Changing a minibinder against a transcription-repair-coupling factor domain

The target, a transcription-repair-coupling factor domain protein from a Prevotellaceae bacterium, has this sequence: MLLYRELDSLASQEQIEAFRQRMKDRFGDLPPEGEELLRIVPLRALGRKAGAERLVLRKRTMTLYFVANPDSPFYRSNTFGKIIDFATQSFQRCVLEETGGKRRMKIKDVPSVETALLTLRAMLGGEE

The 78-residue starting binder has this one: DPPKDGFKVTIDAGDNPDITVTLFYNDGAVNIVAQSKKPATLTITVSRDTGSKTLNIDLKPLKGQIDTFWKTIRKSDL

Predicted starting complex, target first:
Amino acid sequence: MLLYRELDSLASQEQIEAFRQRMKDRFGDLPPEGEELLRIVPLRALGRKAGAERLVLRKRTMTLYFVANPDSPFYRSNTFGKIIDFATQSFQRCVLEETGGKRRMKIKDVPSVETALLTLRAMLGGEE
Amino acid sequence: DPPKDGFKVTIDAGDNPDITVTLFYNDGAVNIVAQSKKPATLTITVSRDTGSKTLNIDLKPLKGQIDTFWKTIRKSDL
Repeated sequence: MLLYRELDSLASQEQIEAFRQRMKDRFGDLPPEGEELLRIVPLRALGRKAGAERLVLRKRTMTLYFVANPDSPFYRSNTFGKIIDFATQSFQRCVLEETGGKRRMKIKDVPSVETALLTLRAMLGGEE
Repeated sequence: DPPKDGFKVTIDAGDNPDITVTLFYNDGAVNIVAQSKKPATLTITVSRDTGSKTLNIDLKPLKGQIDTFWKTIRKSDL
């Protein structure tokens, strides 16, 4: 999807808003699904703060693909500790997976970008 | 804890209330996660009919932080 690939390159709220305006100029008001897609960009920024190299939100499940190097200092960080603490407190929602040294977490019951953002903020302690 | 995929997990944390151990099962594997906000040690033994593995875990959190241990044990590891 060309839209999805361009979204991966956006780095700031200003770039997101400019992209939104180009799409509106070309196609008119975005449907709710289009607006939701644009909200994924700030979600990915927050996911990167959570140590995720990639974030996927699909079928009410959010998947965080953590930094691929298993020796990364991220895995000994307080941030990672808080993320795992969230997973243990929400045991019924969370699945941890490892394949070939690469670690990921799936979080169930994430039906929207708003819920995904709330979830990431809770994992990170609201950036208090 | 009921076995999944034939895994049996024994946790020896000596009644230390500061240690949290959580097991996340997926196809053919158990993900063992241990955390503490205070220095702590524990031993976890994972076994199947085919063999066993013992993990000696030393949690050394920095002041005001959480230390985390994550190890995945697969059927093929035993």

The site spans a helical stretch of the target, including Asn78, Phe80, Gly81, Ile84, Thr88 and Phe91, and neighbouring strands carrying Leu96, Glu98 and Arg103. The binder meets it mainly with three strands and a loop. Structures and outcomes alike are computed, so a modelled score, not an experiment, judges each mutant. Every mutant is made from the best design so far, initially the starting binder, and compared with it.

Q: Binder Asn26 and Asn31 hydrogen-bond to the backbone of target Leu96, while binder Leu23 grazes target Phe91. What do L23Y, N26T and N31T do?

A: The mutant scores below the starting binder and has no reliable pose. Threonine may be too short to reach that backbone, though the three changes cannot be separated.

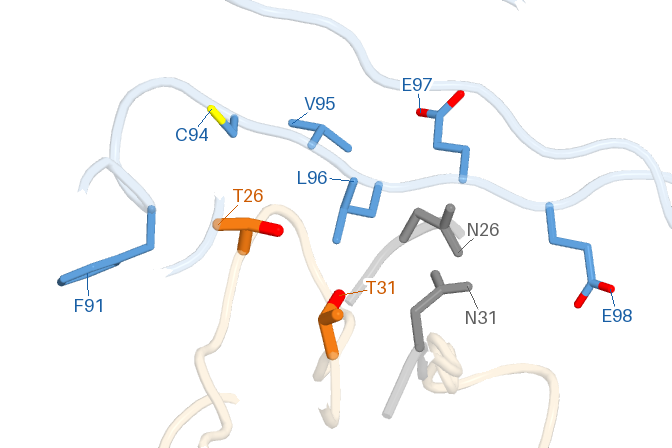
N31T and N26T near target Phe91, Leu96 and Glu98, with old side chains gray, new ones orange and target residues blue. Throughout, dashed lines are the polar contacts of just the one model drawn; the text counts only contacts that most of the models share.

Q: What about N31L, Q65N and R74L? Besides Asn31's bond, these involve binder Gln65, resting on target Asn78, and binder Arg74, which forms a salt bridge and a hydrogen bond with target Glu98.

A: This is a far poorer predicted binder, and its placement is uncertain. Leucine side chains cannot hydrogen-bond, so polar links at both 31 and 74 are probably lost.

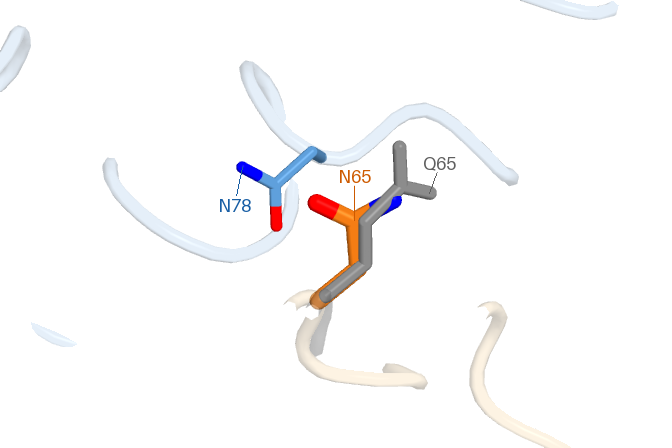
Q65N beside target Asn78, with the mutant overlaid on the earlier pose.

Q: Binder Gln35 hydrogen-bonds to the backbone of target Gly81 and lies against target Ile84. How does Q35E fare?

A: It is far inferior by the score, with no dependable pose. Glutamate keeps the shape but cannot donate a hydrogen bond, and its charge may be unwelcome near target Asp85.

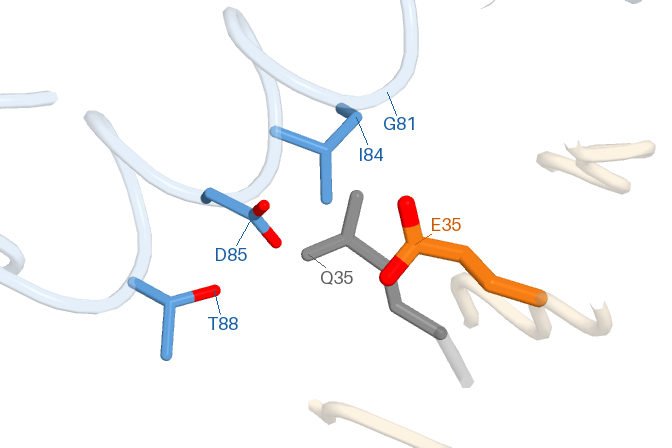
Q35E with target Gly81, Ile84, Asp85 and Thr88.

Q: Binder Trp70 covers target Phe80, Ile84, Leu96 and Arg103, whereas binder Arg48 has no steady contact. What comes of Q35R, R48S and W70F?

A: The mutant scores below the start. Binder Phe70 keeps most of tryptophan's partners but trades target Ile84 for Glu97 and Glu98. Binder Arg35 only brushes the helix, and Ser48 makes no steady contact. Binder Thr72 gains hydrogen bonds to target Glu98, but binder Asn26 loses its bond to target Leu96. A looser hold on the helix may contribute.

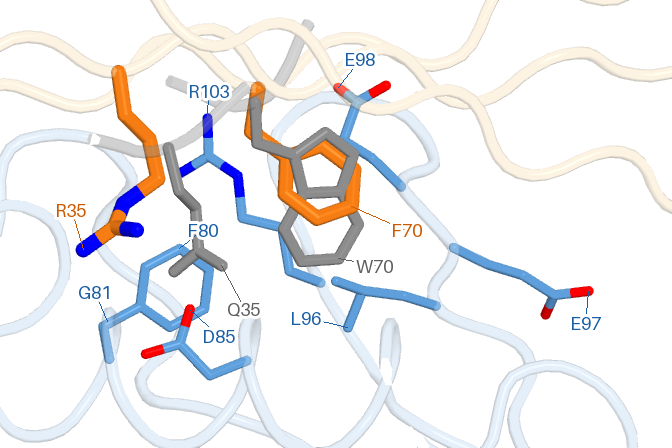
W70F and Q35R among target Phe80, Gly81, Leu96 and Arg103.

Q: Binder Asn31 both packs against target Leu96 and bonds to its backbone. What does N31S do alone?

A: It gives a poorer predicted binder whose position is unresolved. Serine is polar but shorter, which suggests that asparagine's reach and amide group matter here.

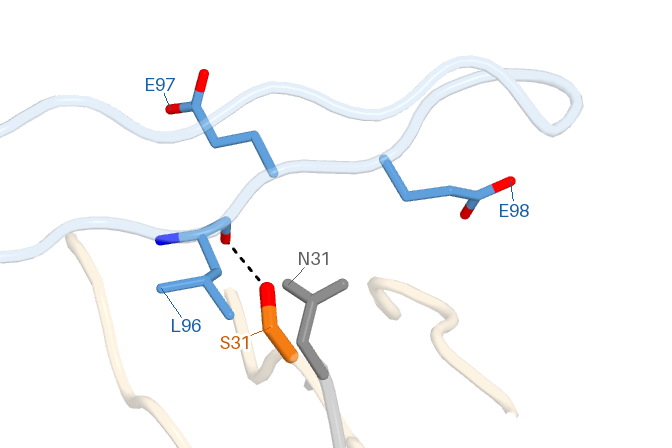
N31S next to target Leu96, Glu97 and Glu98.

Q: How do Q35F, Q65A and R74F fare, replacing the binder's contacts with target Gly81, Asn78 and Glu98 respectively?

A: They score far below the start, and no trustworthy pose emerges. The aromatic rings can supply neither glutamine's hydrogen bond nor arginine's salt bridge, a plausible cost.

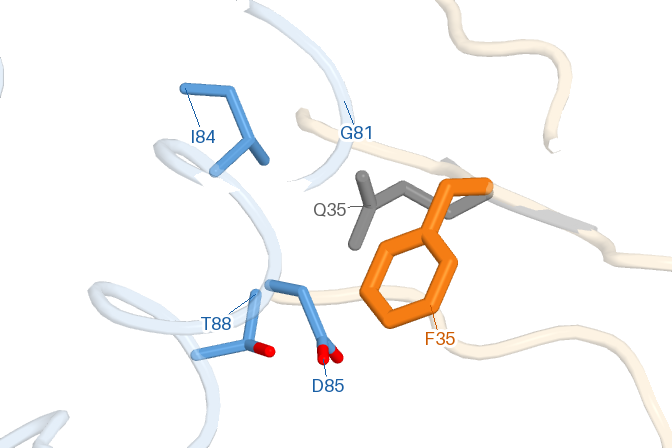
Q35F near target Gly81, Ile84 and Asp85, overlaid on the earlier pose.

Q: Binder Phe24 nestles against target Ala87, Thr88, Phe91 and Leu96. What is the effect of F24Y?

A: The mutant is inferior by the score and cannot be placed with confidence. The added hydroxyl may crowd this largely nonpolar patch or lack a partner there.

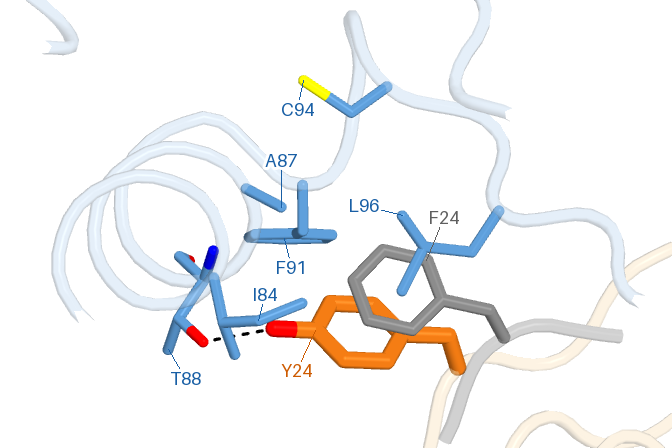
F24Y amid target Ala87, Thr88, Phe91 and Leu96.

Q: What happens with W70G, at the binder tryptophan spanning target Phe80, Ile84, Leu96 and Arg103?

A: Predicted binding is far poorer, and the pose is unreliable. Glycine offers no side chain for packing and may also loosen the binder's strand.

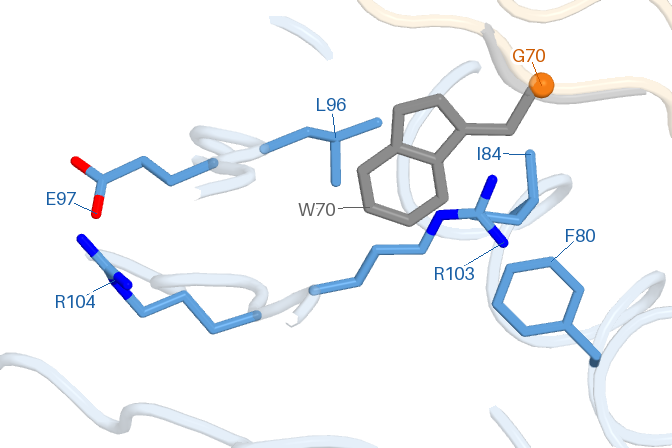
W70G facing target Phe80, Ile84, Leu96 and Arg103, overlaid on the earlier pose.

Q: Binder Thr22 touches target Thr88 and Phe91. What if T22S joins N31D and Q65K, at the contacts with target Leu96 and Asn78?

A: The mutant scores far below the start, without a settled pose. Aspartate is a likely contributor, since it cannot donate asparagine's hydrogen bond and brings negative charge near target Glu97 and Glu98.

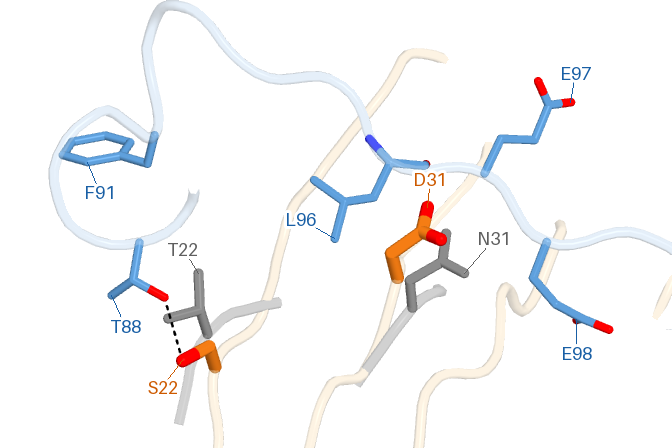
N31D and T22S with target Thr88, Phe91, Leu96 and Glu98.

Q: Binder Thr68 sits against target Phe80 and Ile84. How does T68I compare?

A: It is a poorer predicted binder, with uncertain docking. Isoleucine would seem to suit these nonpolar neighbours, so the space may simply be too tight for it.

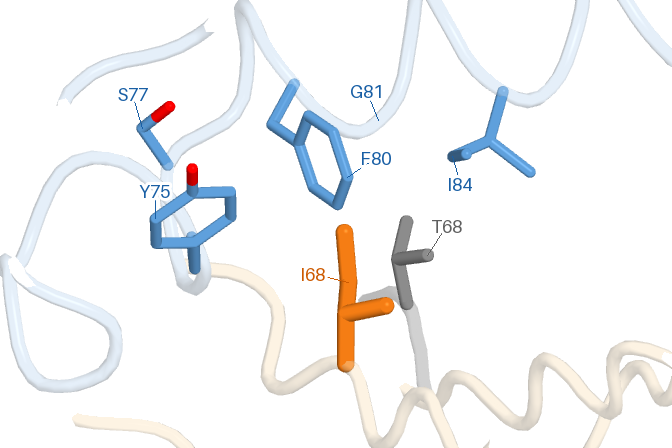
T68I beside target Phe80, Gly81 and Ile84.

Q: Binder Ile66 touches target Gly81, and its backbone bonds to target Asn78. What follows from I66M together with F24A and T68E, at two nonpolar contacts with the target helix?

A: The result is far inferior by the score and has no credible pose. Alanine removes most of a packing side chain and glutamate puts charge against a nonpolar surface. Either could be costly.

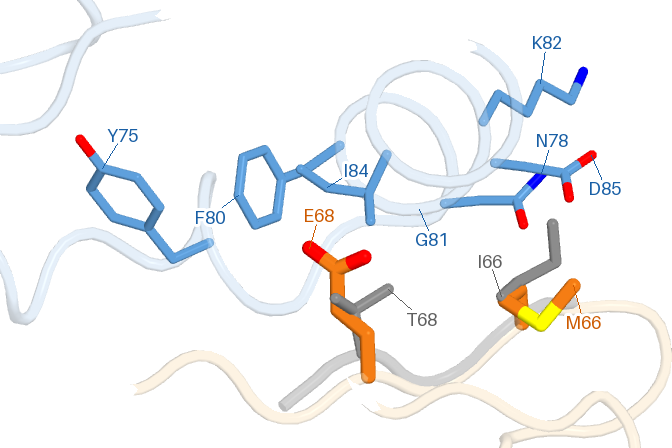
T68E and I66M near target Asn78, Phe80 and Ile84, overlaid on the earlier pose.

Q: What about Q35K, I66T and W70D, whose original residues all touch the target around Phe80, Gly81 and Ile84?

A: The mutant scores below the start, and its binding mode is unclear. Aspartate at 70 probably suits the nonpolar surface badly, but its share of the loss is unknown.

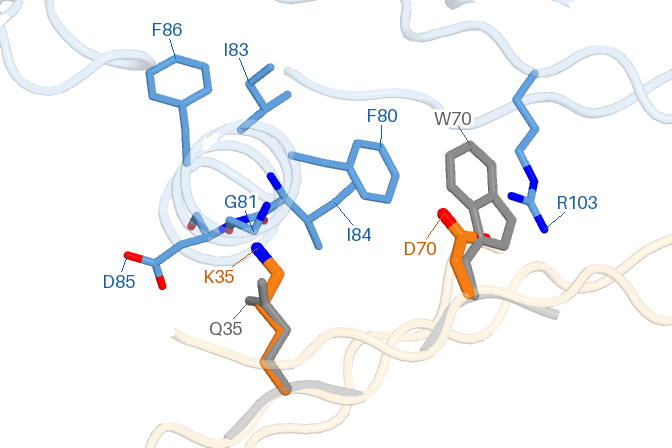
W70D and Q35K near target Phe80, Ile84 and Arg103, overlaid on the earlier pose.

Q: How do T22A, Q35R and R74L fare, altering contacts with target Phe91, Gly81 and Glu98 respectively?

A: They yield a poorer predicted binder with no firm placement. Leucine cannot keep the salt bridge, and arginine may again fit badly at 35.

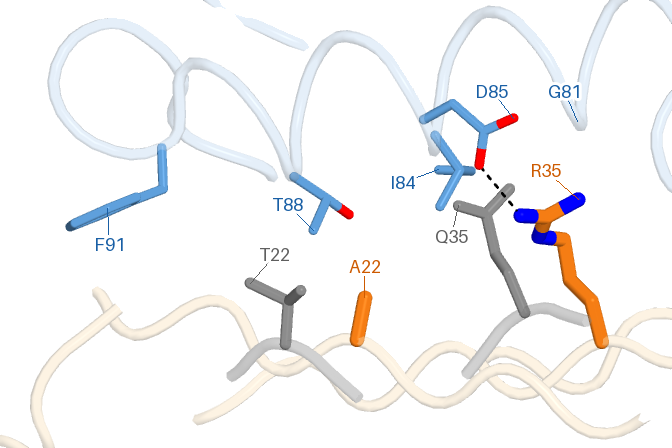
Q35R and T22A with target Gly81, Ile84, Thr88 and Phe91.

Q: Binder Thr72 rests on target Glu98. What does T72R do alongside Q35M and T68Y, whose original residues both touch target Ile84?

A: The mutant is far inferior by the score, and the pose is doubtful. Arginine could in principle pair with the glutamate, but tyrosine may overfill position 68, and methionine lacks glutamine's amide.

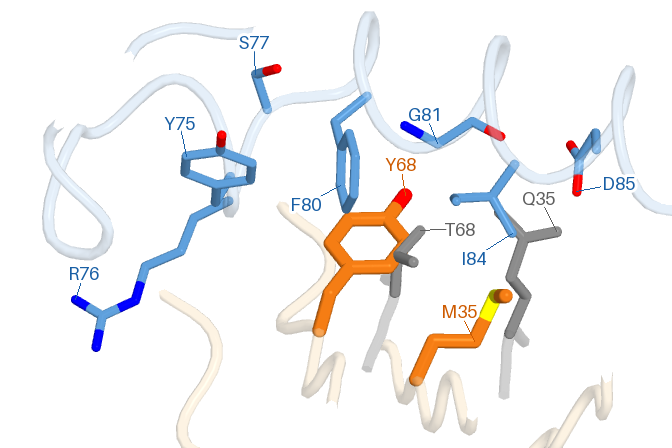
T68Y and Q35M near target Phe80, Gly81 and Ile84.

Q: Binder Asn26 bonds to target Leu96, binder Ile66 meets target Asn78 and Gly81, and binder Lys37 has no steady partner. What do N26Q, K37R and I66V do?

A: The mutant is superior by the score and becomes the best design so far, so all three changes carry forward. Binder Gln26 bonds to the backbone of target Cys94 as well as Leu96 and touches Val95. Binder Arg37 hydrogen-bonds to target Asn78, and binder Val66 adds a backbone-to-backbone bond with target Ser77. Binder Leu62 also settles against target Arg76. Longer reach and a closer-fitting loop may both help, but no change is tested alone.

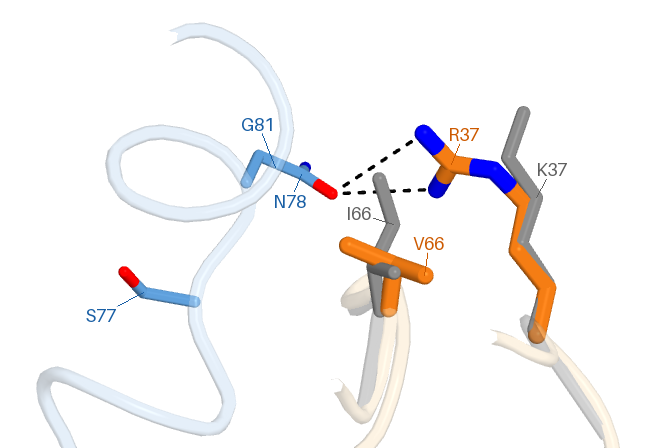
I66V and K37R near target Ser77, Asn78 and Gly81, with the old binder overlaid on the new pose.

Q: Binder Leu42 lies on a strand with no steady target contact. What is the effect of L42A?

A: It scores above the best design so far and is kept. Ala42 has no steady contact either. Elsewhere, binder Phe24 exchanges target Ala87 and Thr88 for Val95, and binder Gln26 gains target Glu97 while losing its bond to Cys94. The contacts do not explain the gain, which may reflect an adjustment within the binder.

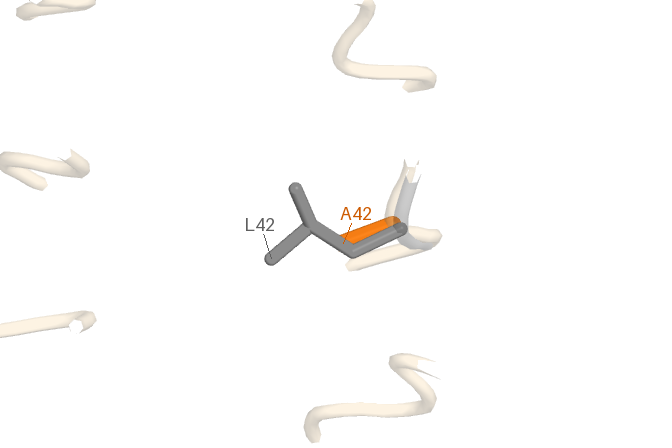
L42A, with the old binder overlaid on the new pose and no target residue close enough to draw.

Q: Binder Thr22 now touches target Thr88 and Phe91, binder Phe24 touches target Phe91, Val95 and Leu96, and binder Trp70 touches target Phe66, Phe80, Leu96 and Arg103. What about T22S, F24L and W70L?

A: This is a better predicted binder, and all three changes stay. The pose shifts. Binder Ser22 and Leu24 only skim the target, while binder Leu70 lies against target Glu98 and Arg103. Binder Gln26 now bonds to the backbone of target Phe91, Cys94 and Leu96, although binder Gln35 loses its bond to target Gly81. Smaller side chains may let the binder reseat, with the two leucines preserving nonpolar character. The gain belongs to the set, and T22S has already appeared in a much lower-scoring combination.

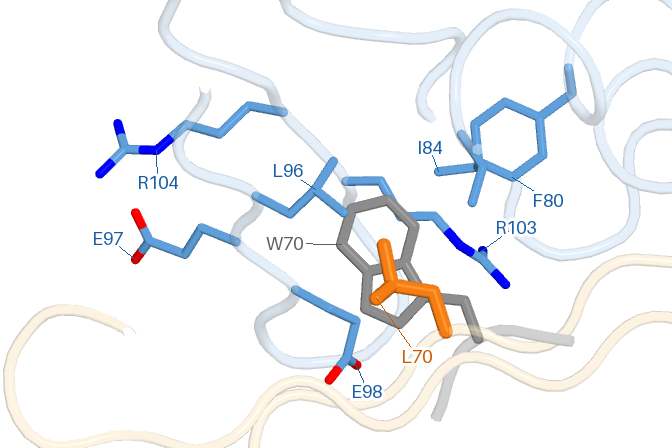
W70L among target Phe80, Leu96, Glu98 and Arg103.

Q: The backbone of binder Lys60 bonds to target Arg76, binder Thr68 packs against target Phe80 and Ile84, and binder Lys71 forms a salt bridge with target Glu98. What comes of K60R, T68I and K71M?

A: The mutant scores far below the best design so far and docks differently. Binder Ile68 and Met71 land on target Leu57 and Val56 respectively, and binder Arg60 has no steady partner. Losing the salt bridge and enlarging position 68 may both disfavor the earlier pose.

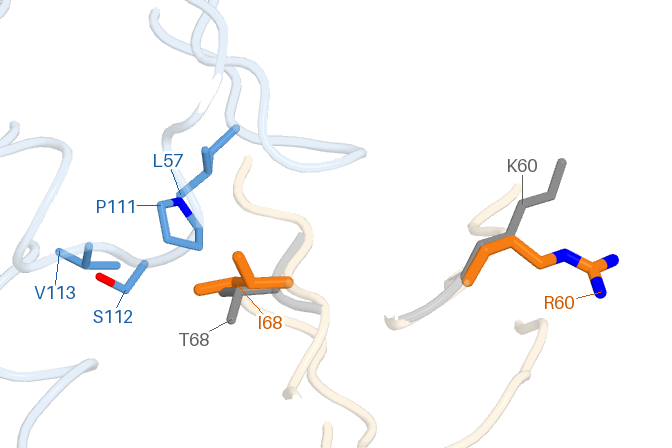
T68I and K60R with target Leu57, Pro111, Ser112 and Val113, the old binder overlaid on the new pose.

The best design overall carries T22S, F24L, N26Q, K37R, L42A, I66V and W70L. It scores far above the start and has a confidently predicted interface. Its sequence is: DPPKDGFKVTIDAGDNPDITVSLLYQDGAVNIVAQSRKPATATITVSRDTGSKTLNIDLKPLKGQVDTFLKTIRKSDL

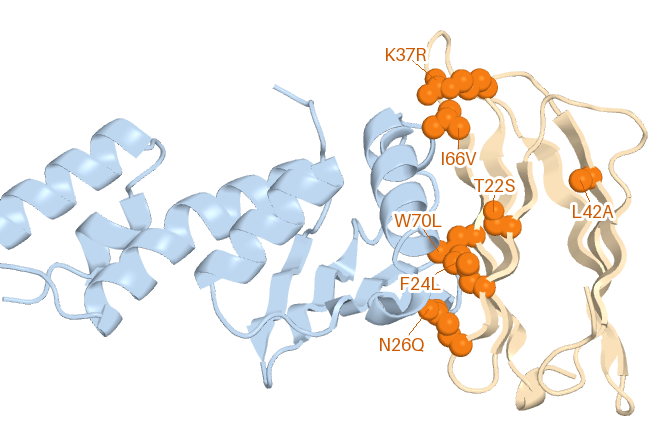
The final complex, target pale blue and binder pale orange, with side chains that differ from the start as orange spheres.

The predictions favor a binder that grips the target's exposed backbone around Cys94 and Leu96 with amide side chains, glutamine at 26 and asparagine at 31. They favor compact residues, binder Val33 and Thr68, against the target's nonpolar patch at Phe80 and Ile84. On one flank, binder Arg37 and the loop from 60 to 66 hold target Arg76, Ser77 and Asn78, largely through hydrogen bonds. On the other, binder Lys71 and Arg74 supply positive charge for target Glu98 and Glu97 respectively, supported by Thr72's hydrogen bonds. Leucine serves at 24 and 70 when introduced together with Ser22, and alanine is preferred to leucine at 42, away from the interface.

The single changes argue against serine at 31, glutamate at 35, tyrosine at 24, isoleucine at 68 and glycine at 70. Removing the positive charge at 71 or 74 also looks unfavorable in the predictions, though that evidence comes only from combined changes.